Engineer: The target is a glutaredoxin from Shewanella, one of a family of small thiol-disulfide redox proteins. Its sequence, possibly one domain of the protein, is: MTRVEIYGRPGCAYCSMVRRLFDSKQVAYRYYDVYAEPNRMQELRCRTKARNFPQVFIDEISMGGLEEILTLNKQQRLPI
The starting binder is an antibody Fv, a heavy and a light variable domain, each numbered sequentially along the chain as shown: VH: EVKLEESGGGLVQPGGSMKLSCAASGFIFENLDVDWVRQSPEKGLEWVAEILNKAQNYATNYAESVKGRFTISRDDSRSVVYLQMNNLKPEDTGIYYCTGQKLRYWGQGTTLTVSS VL: DIVLTQSPASLAVSLGQRATISCRASESVYERGSNFLNWFQQKAGQPPKFLIYAASTLLSGVPARFSGSGSGTDFSLIIHPVEEDDTAVYFCQQSLKDPTTFGGGTKLEIK

Modelled complex:
């Protein structure tokens, strides 16, 4: 079962766009609001050096943020 | 399955040069940050250098002990990271590991021996 | 640089018993609700394997008999029950301040 994790923040339009993409593909994901759960922010810092939102992981592999996800999707390279 | 595979190690005299390669597969390489970590009996595990992914403008950083002597680089079209090592010293001797995604994934290592 | 001191340097533990490995940091590795202290396992002839991040969170696929505890400067890796496959050197690593640094290692043997 493919595991998708999305780290996001309040007021993040890009985070919403990534969620809609996975919803449109009927792919389940876990969404973490790093402001609502401050330990998720520090967890993210343990997983990536990136500081922008969103940040997406699929089966523990960093996929990057919105631009990277959209590029991978256009190239049919998302591993879902 | 993800994989990192180092190559290019060997025996070199002090003051010499060596270039290590790290081939990556199974990753989305253009989004992968890579670190080199080395291991020796005397100093244990020691972080050496990093190169960030495209979204971070391929930023690089080096351990103080190697600054000015080592250069990390990458070729995303070939999914390879390189470590150019110049003016090598005996204390650079060790097993060099290519690692990815904040040390989550490790290659098998390649051995560098700097000795007269 | 943050220095990590592990103890003991080696230990031998009977099959099925508890192994406890300590890591002490020269400065706190705690920031805003998380401890930036990780644990690795290295078997002979192999690279290190990432086990635990944030002091106590196991990576996927790591057996539940591994656990981590501690905060600030004092941390422990606990293996219970110890199995034959656990023969290895264990390292702590801090990822709060650059450069990331490692402990000197603790060798675990099953007697």
């Amino acid at each position: 079962m493919t595991r998708v994790e999305i780290y996001g923040r309040p007021g993040c339009a890009y985070c919403s766009m990534v969620r809609r993409l996975f919803d449109s593909k009927q792919v389940a994901y876990r969404y973490y609001d790093v402001y609502a759960e401050p330990n998720r922010m520090q967890e993210l810092r343990c997983r990536t050096k990136a500081r922008n939102f969103p940040q997406v992981f699929i089966d523990e592999i960093s996929m990057g943020g919105l631009e990277e996800i959209l590029t991978l999707n256009k190239q049919q390279r998302l591993p879902i | 399955e993800v994989k990192l595979e180092e190559s290019g190690g060997g025996l070199v005299q002090p003051g010499g040069s060596m270039k290590l390669s790290c081939a990556a597969s199974g990753f989305i390489f253009e989004n992968l940050d890579v670190d080199w970590v080395r291991q020796s009996p005397e100093k244990g595990l020691e972080w050496v250098a990093e190169i960030l992914n495209k979204a971070q403008n391929y930023a690089t950083n080096y351990a103080e002990s190697v600054k000015g002597r080592f250069t990390i680089s990458r070729d995303d079209s070939r999914s390879v990271v390189y470590l150019q090592m110049n003016n090598l010293k005996p204390e650079d001797t060790g097993i060099y590991y290519c690692t990815g995604q904040k040390l989550r994934y490790w290659g098998q290592g390649t051995t560098l021996t700097v000795s007269s | 640089d943050i220095v990590l001191t592990q103890s003991p340097a080696s230990l031998a533990v009977s099959l099925g018993q508890r192994a406890t490995i300590s890591c002490r940091a020269s400065e706190s590795v705690y920031e805003r609700g998380s401890n930036f202290l990780n644990w690795f396992q290295q078997k002979a002839g192999q690279p290190p394997k990432f086990l635990i991040y944030a002091a106590s969170t196991l990576l996927s696929g790591v057996p539940a008999r591994f656990s981590g505890s501690g905060s600030g400067t004092d941390f422990s890796l606990i293996i219970h029950p110890v199995e034959e496959d656990d023969t290895a050197v264990y390292f702590c690593q801090q990822s709060l301040k650059d450069p990331t640094t490692f402990g000197g290692g603790t060798k675990l043997e099953i007697k």
How does it sit?

Analyst: Everything here, structures and binding changes alike, is what a computational model predicts, not what anyone has observed. In the modelled pose, the heavy chain covers most of the site. Its Val2, Phe27 and Tyr105 pack on target Ile61, Ile28 packs on Met63 and Leu72, and Asp35 and Glu50 form salt bridges with Lys49. From CDR-H3, Gln101, Lys102 and Arg104 hydrogen-bond to target backbone. The light chain sits over the helix holding Gln42, Glu43, Arg45 and Cys46, using Glu31, Ser34, Phe36 and Tyr53.

Engineer: First round, a pair: leucine in place of heavy-chain Phe27 in CDR-H1, and tyrosine in place of heavy-chain Leu52 in CDR-H2. Keep, cut, or indifferent?

Analyst: Cut; predicted binding worsens. Phe27 packs on target Ile61 and Leu52 on Lys49, but the variant's pose is too uncertain to read new contacts. Tyrosine may be too bulky beside Lys49, though the pair can't be separated. The parent sequence stays.

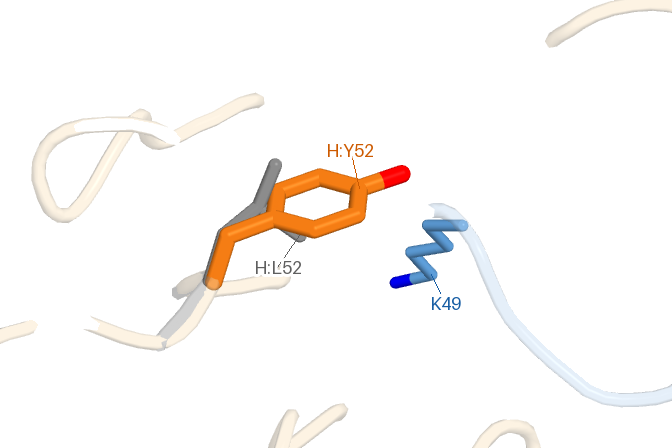
Close-up of tyrosine in place of heavy-chain Leu52, laid onto the earlier design's pose, with the old side chain gray, the new one orange and target Lys49 blue. Here and below, any dashes link polar atoms that lie close in one sampled model; the text goes by what most predictions agree on, which may be fewer bonds.

Engineer: Next, histidine in place of light-chain Tyr53, a framework residue. Does it raise, lower, or preserve binding?

Analyst: It lowers it, by a large predicted margin. Tyr53 packs on target Glu43 and Cys46; where histidine would settle is unclear. Its smaller, more polar ring probably covers that patch less well. Tyr53 is retained.

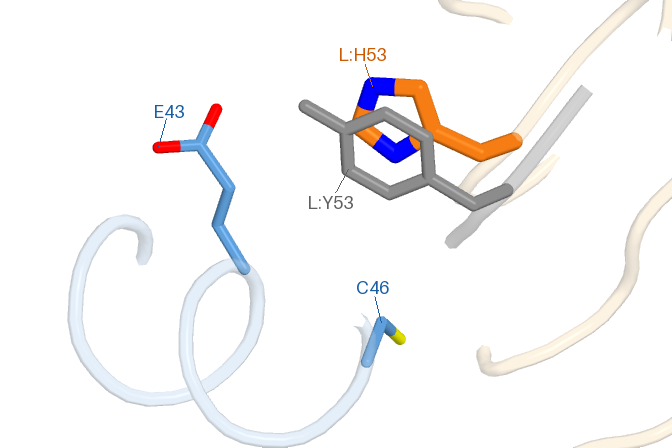
Close-up of histidine in place of light-chain Tyr53, with target Glu43 and Cys46.

Engineer: Another pair: leucine in place of heavy-chain Gln101 in CDR-H3, and aspartate in place of light-chain Ser34 in CDR-L1. Does this disrupt association with the target?

Analyst: Yes, association is predicted to be disrupted. Gln101's side chain hydrogen-bonds to the backbone of target Glu60 and Ser62, while Ser34 packs on Gln42. No reliable pose shows what replaces them. Leucine cannot make those hydrogen bonds, a likely cost, but aspartate may share the blame. Neither mutation is carried forward.

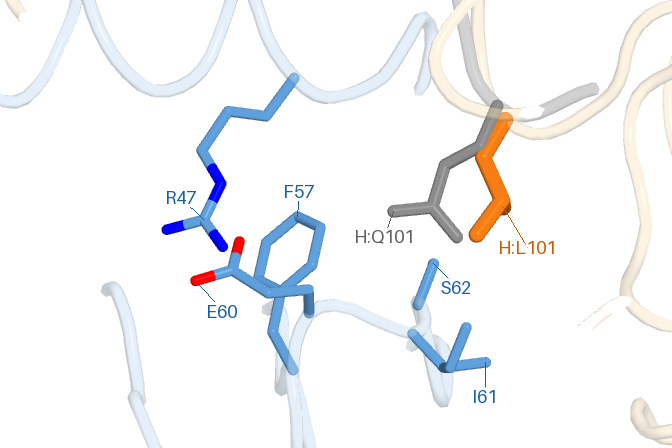
Close-up of leucine in place of heavy-chain Gln101, laid onto the earlier design's pose, with target Glu60, Ile61 and Ser62 among the residues drawn.

Engineer: Then glutamine in place of light-chain Ser34, on its own. Does this variant bind more tightly than the parent sequence?

Analyst: No, far less tightly, by prediction. The small serine packs on target Gln42, and the model can't place the glutamine with confidence. Crowding by the longer side chain is a plausible reason. Ser34 remains.

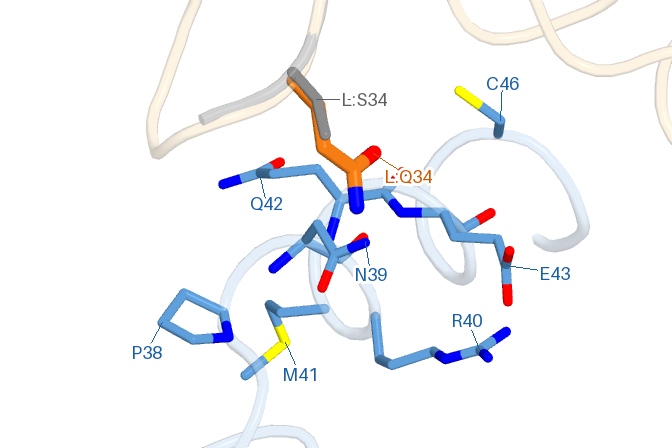
Close-up of glutamine in place of light-chain Ser34, laid onto the earlier design's pose, with target Gln42, Glu43 and Cys46 among the residues drawn.

Engineer: Two mutations again: glutamate in place of heavy-chain Asp35 in CDR-H1, and tyrosine in place of light-chain Phe36 in CDR-L1. Keep, cut, or indifferent?

Analyst: Keep; predicted binding improves, and both enter the parent sequence. The contacts don't explain why. Asp35's salt bridge with target Lys49 goes, and Glu35 makes no lasting contact in this pose. Phe36 packs on Gln42, Arg45 and Cys46, whereas Tyr36 only grazes Arg45. Light-chain Glu31 also loses its salt bridge with Arg45. In return, heavy-chain Arg104 packs on Cys46 and light-chain Ser34 hydrogen-bonds to Gln42. Which mutation helps is unresolved.

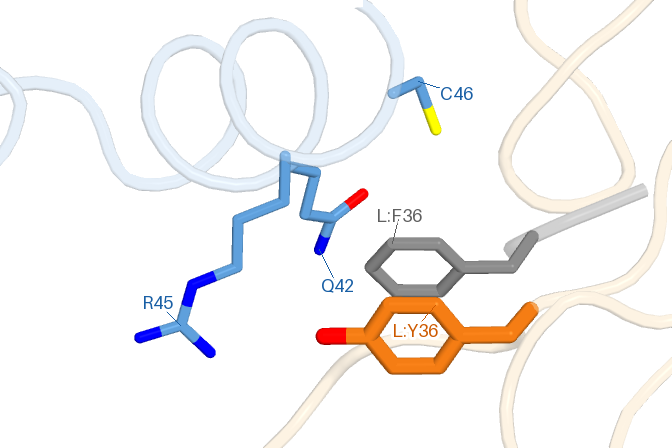
Close-up of tyrosine in place of light-chain Phe36, with target Gln42, Arg45 and Cys46.

Engineer: Now valine in place of heavy-chain Tyr105 in CDR-H3. Raises, lowers, or preserves binding?

Analyst: It probably lowers it, though the prediction is less certain here. Tyr105 packs on target Ile61; Val105 has no stable contact, and neighboring Gln101 stops packing on Ser62. Valine is likely too small to replace the aromatic ring. Tyr105 stays.

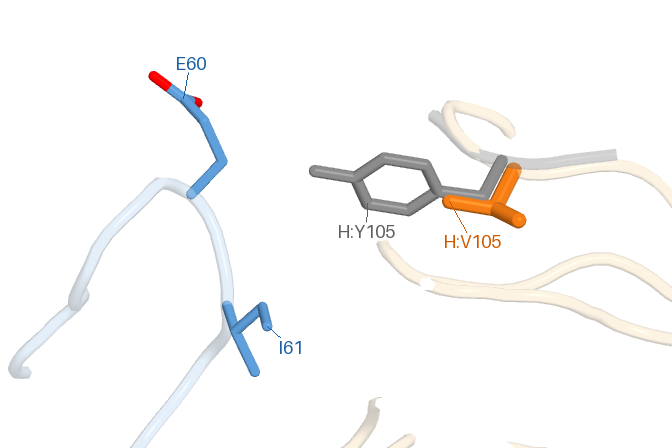
Close-up of valine in place of heavy-chain Tyr105, with target Glu60 and Ile61.

Engineer: Methionine in place of heavy-chain Ile28, in CDR-H1: does it disrupt association?

Analyst: Yes, and the predicted disruption is large. Ile28 packs on target Met63 and Leu72, and methionine's pose can't be trusted. Both side chains are hydrophobic, so greasiness alone doesn't seem enough; isoleucine's compact, branched shape may matter. Ile28 is kept.

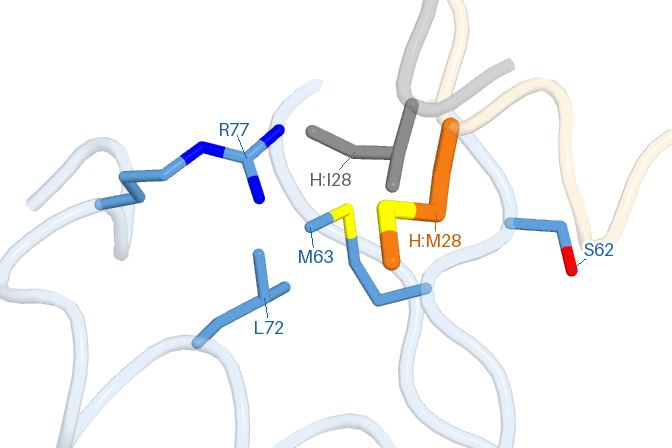
Close-up of methionine in place of heavy-chain Ile28, with target Ser62, Met63, Leu72 and Arg77.

Engineer: Back to heavy-chain Tyr105, this time with aspartate. Is binding tighter than the parent's?

Analyst: No, far less tight in the model's estimate. The tyrosine's packing on target Ile61 is at stake, with no dependable pose for the variant. Aspartate brings a negative charge and no aromatic ring, a poor match for a greasy isoleucine. The parent is unchanged.

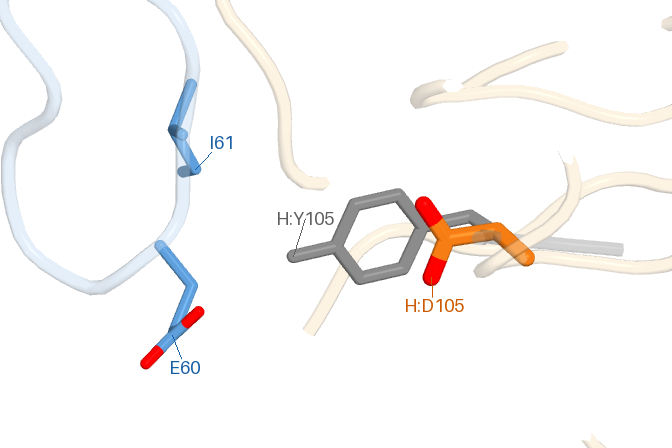
Close-up of aspartate in place of heavy-chain Tyr105, with target Glu60 and Ile61.

Engineer: Phenylalanine in place of heavy-chain Leu52, in CDR-H2. Keep, cut, or indifferent?

Analyst: Cut; predicted binding worsens greatly. In the current parent, Leu52 makes only slight contact with target Lys49, and phenylalanine's position is unclear. That light contact doesn't account for so large a loss; the ring's bulk is one possible cause. Leu52 remains.

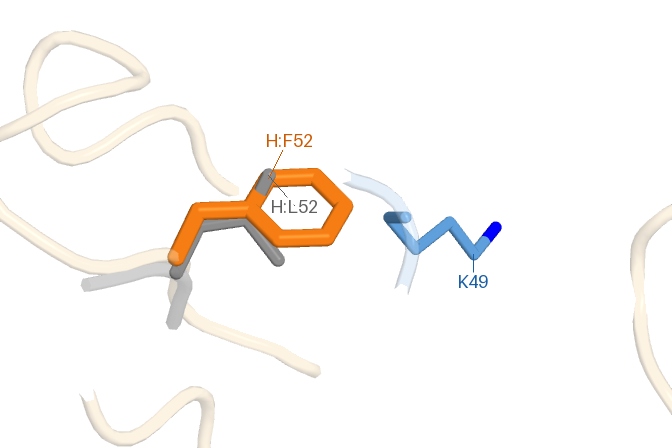
Close-up of phenylalanine in place of heavy-chain Leu52, with target Lys49.

Engineer: A CDR-H3 pair: tyrosine in place of heavy-chain Lys102 and glutamine in place of heavy-chain Arg104. Raises, lowers, or preserves binding?

Analyst: It lowers it, with a large predicted loss. Lys102 hydrogen-bonds to the backbone of target Arg45 and packs along Cys46 to Lys49. Arg104 hydrogen-bonds to the backbone of Cys46 and packs on Cys46 and Arg47. The model offers no clear replacement for either set. Shorter glutamine may not reach as arginine does, but the blame can't be divided. Both original residues stay.

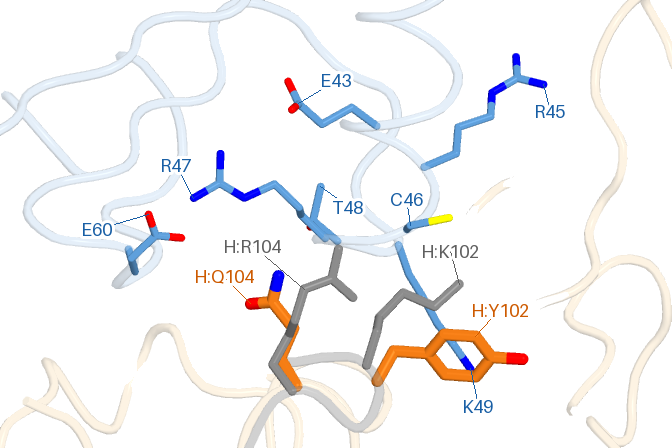
Close-up of tyrosine in place of heavy-chain Lys102 and glutamine in place of heavy-chain Arg104, laid onto the earlier design's pose, with target Arg45, Cys46, Arg47, Thr48 and Lys49 among the residues drawn.

Engineer: Arginine in place of heavy-chain Tyr105. Does that disrupt association?

Analyst: Yes, association is predicted to be disrupted. Arg105 has no lasting contact where Tyr105 packs on target Ile61, and Gln101 loses both its hydrogen bond to the Ser62 backbone and its packing there. A charged, non-aromatic chain probably suits Ile61 poorly. Tyr105 survives again.

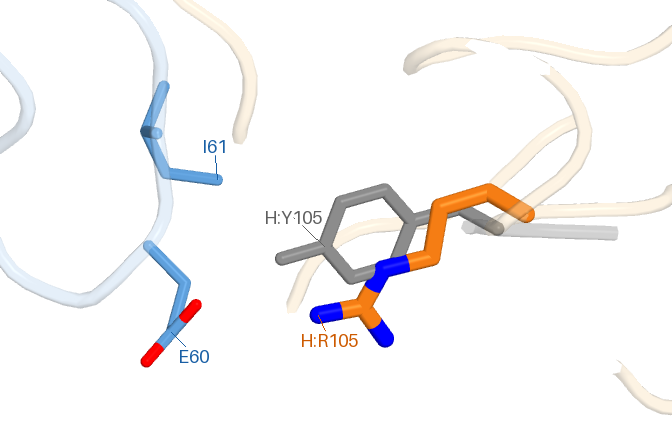
Close-up of arginine in place of heavy-chain Tyr105, with target Glu60 and Ile61.

Engineer: Lysine in place of heavy-chain Arg104, together with tryptophan in place of light-chain Tyr53. Tighter than the parent sequence?

Analyst: No, much less tight, by prediction. Arg104 holds the backbone of target Cys46 and packs on Cys46 and Arg47; Tyr53 hydrogen-bonds to Glu43 and packs on Glu43 and Cys46. No convincing pose shows the new side chains. Lysine keeps the positive charge, so charge alone may not suffice at 104, but tryptophan's extra bulk could also be responsible. Neither is adopted.

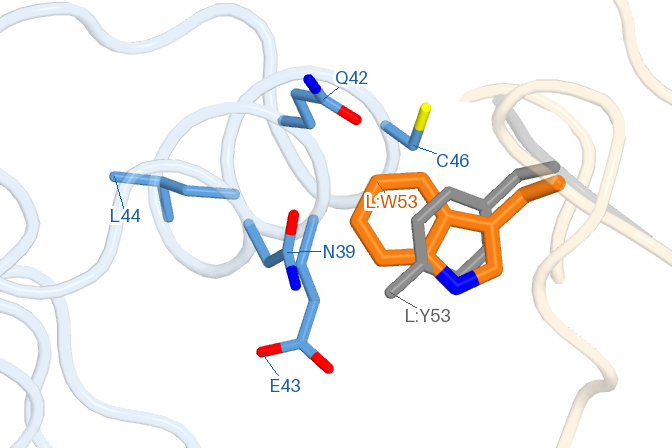
Close-up of tryptophan in place of light-chain Tyr53, laid onto the earlier design's pose, with target Gln42, Glu43 and Cys46 among the residues drawn.

Engineer: Tryptophan in place of heavy-chain Ile28, plus methionine in place of heavy-chain Gln56 in CDR-H2. Keep, cut, or indifferent?

Analyst: Cut; a large predicted loss. Ile28 packs on target Met63 and Leu72, while Gln56 only brushes Ala50 and Asn52. The variant's contacts can't be read reliably. Tryptophan is much larger than isoleucine and may not fit, but the two effects are inseparable. The parent stands.

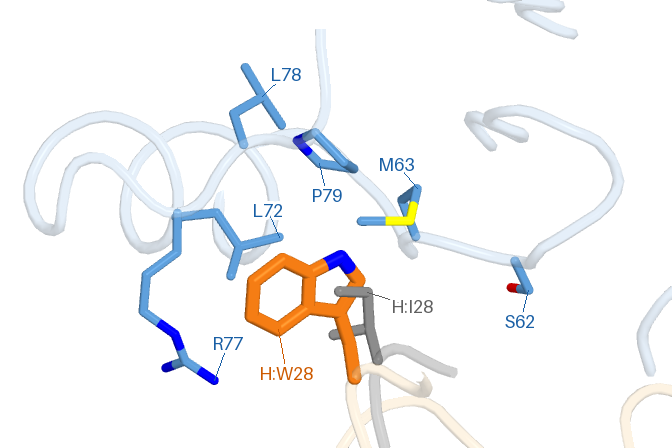
Close-up of tryptophan in place of heavy-chain Ile28, with target Met63, Leu72 and Arg77 among the residues drawn.

Engineer: Alanine in place of heavy-chain Lys102, alone. Raises, lowers, or preserves binding?

Analyst: It raises it, by prediction, and Ala102 joins the parent sequence. Lys102's hydrogen bond to the Arg45 backbone disappears, but Ala102 still packs on target Cys46, Arg47 and Thr48. Heavy-chain Asp33 and Glu35 now pack on Lys49, and Asp33 also hydrogen-bonds to its backbone. Phe27 and Tyr105 lose their packing on Ile61. Removing a positive charge near Arg45, Arg47 and Lys49 likely eases repulsion.

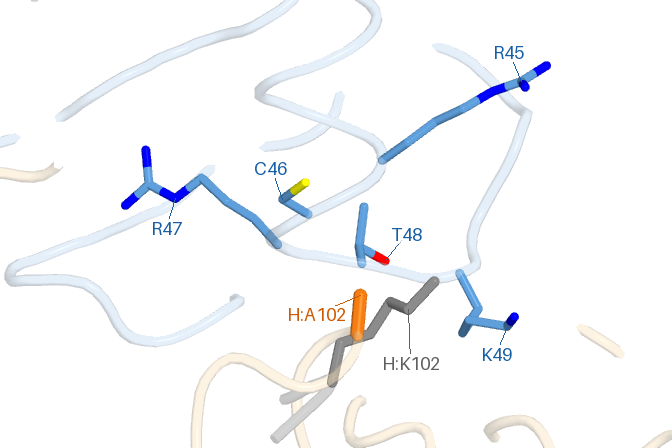
Close-up of alanine in place of heavy-chain Lys102, with target Arg45, Cys46, Arg47, Thr48 and Lys49.

Engineer: Alanine in place of heavy-chain Asn31, in CDR-H1. Does it disrupt association?

Analyst: No, association is predicted to be promoted, and Ala31 is carried forward. Asn31 hydrogen-bonds to the backbone of target Met63 and packs on Met63 and Glu68; Ala31 packs on Ser62 and Met63. Elsewhere, heavy-chain Asp33 gains a hydrogen bond to the Ala50 backbone and Gln56 gains one to Asn52. A small nonpolar side chain may simply suit Met63 better.

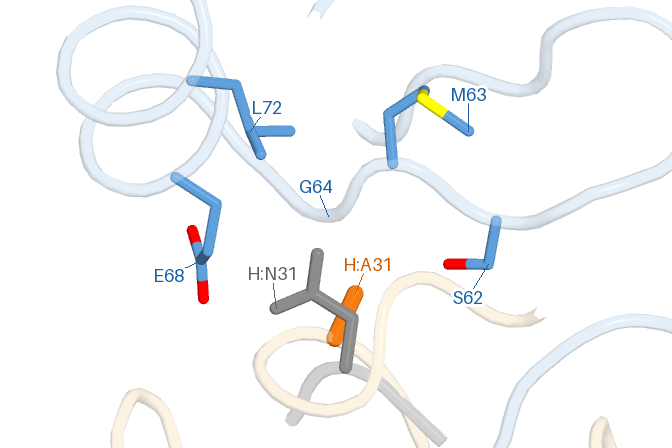
Close-up of alanine in place of heavy-chain Asn31, with target Ser62, Met63 and Glu68 among the residues drawn.

Engineer: Leucine in place of heavy-chain Gln56, by itself. Does it bind more tightly than the parent?

Analyst: No, far less tightly, the model predicts. Leu56 still packs on target Ala50 but loses the hydrogen bond to Asn52, which leucine's side chain cannot make. That is the likeliest cost, although Ala31 also stops packing on Ser62. Gln56 stays.

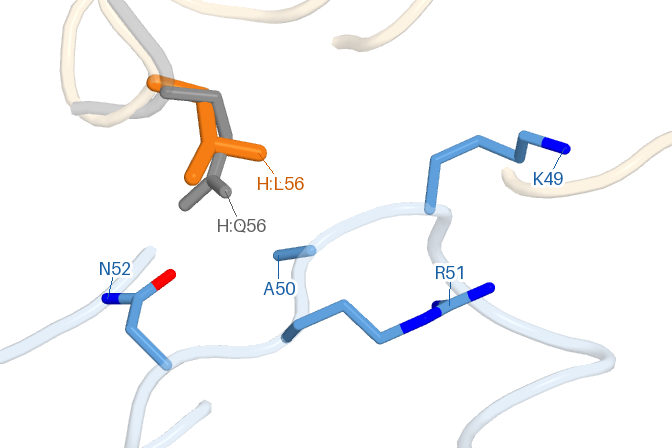
Close-up of leucine in place of heavy-chain Gln56, with target Lys49, Ala50, Arg51 and Asn52.

Engineer: Proline in place of heavy-chain Glu50 in CDR-H2, with tryptophan in place of heavy-chain Arg104. Keep, cut, or indifferent?

Analyst: Cut; predicted binding worsens greatly. Glu50's salt bridge with target Lys49 is gone, leaving Pro50 with a glancing contact. Trp104 keeps the hydrogen bond to the Cys46 backbone and packs on Arg47, but no longer on Cys46. Losing the negative charge opposite Lys49 probably hurts, though Trp104 may contribute. Neither is retained.

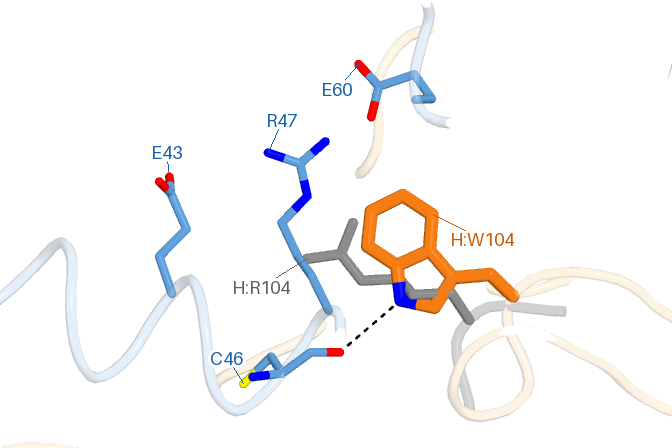
Close-up of tryptophan in place of heavy-chain Arg104, with target Glu43, Cys46, Arg47 and Glu60.

Engineer: So which design finishes best?

Analyst: The parent carrying glutamate at heavy-chain 35, alanine at heavy-chain 31 and 102, and tyrosine at light-chain 36. Its predicted binding is far better than the starting design's, and its modelled interface is confident. In this final pose, Glu35 does form a salt bridge with target Lys49. The sequence is: VH: EVKLEESGGGLVQPGGSMKLSCAASGFIFEALDVEWVRQSPEKGLEWVAEILNKAQNYATNYAESVKGRFTISRDDSRSVVYLQMNNLKPEDTGIYYCTGQALRYWGQGTTLTVSS VL: DIVLTQSPASLAVSLGQRATISCRASESVYERGSNYLNWFQQKAGQPPKFLIYAASTLLSGVPARFSGSGSGTDFSLIIHPVEEDDTAVYFCQQSLKDPTTFGGGTKLEIK

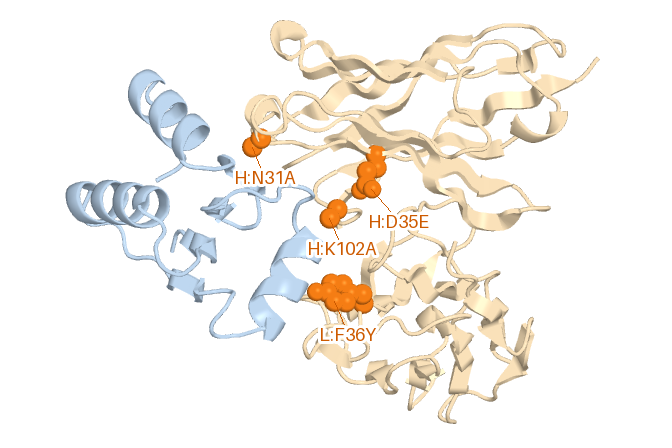
The whole final complex, target pale blue and binder pale orange, with the side chains that differ from the start as orange spheres.

Engineer: What does this target want from a binder?

Analyst: The predictions favor acidic side chains around target Lys49: Glu35 and Glu50 in the heavy chain, with Asp33 alongside. The evidence is indirect, since changes at 35 and 50 were each tested with a partner.

Near Arg45 and Arg47, they favor small, uncharged alanine over lysine at heavy-chain 102. Arg104 is still worth keeping: glutamine, lysine and tryptophan all coincide with large losses, though never alone.

Against Met63, they favor compact nonpolar residues: alanine at heavy-chain 31 and isoleucine at 28, where methionine alone fails badly. At heavy-chain 105, tyrosine beats valine, aspartate and arginine, even though its contact with Ile61 is absent from the final pose. Leucine at 52 looks safer than an aromatic residue.

Polar glutamine suits heavy-chain 56, facing Asn52, and probably 101, facing the backbone of Glu60 and Ser62. On the light chain, keep Ser34 small beside Gln42 and keep Tyr53 against Glu43 and Cys46. Avoid extra bulk at tight positions, greasy replacements for hydrogen-bonding glutamines, and needless positive charge beside the target's own arginines and lysine.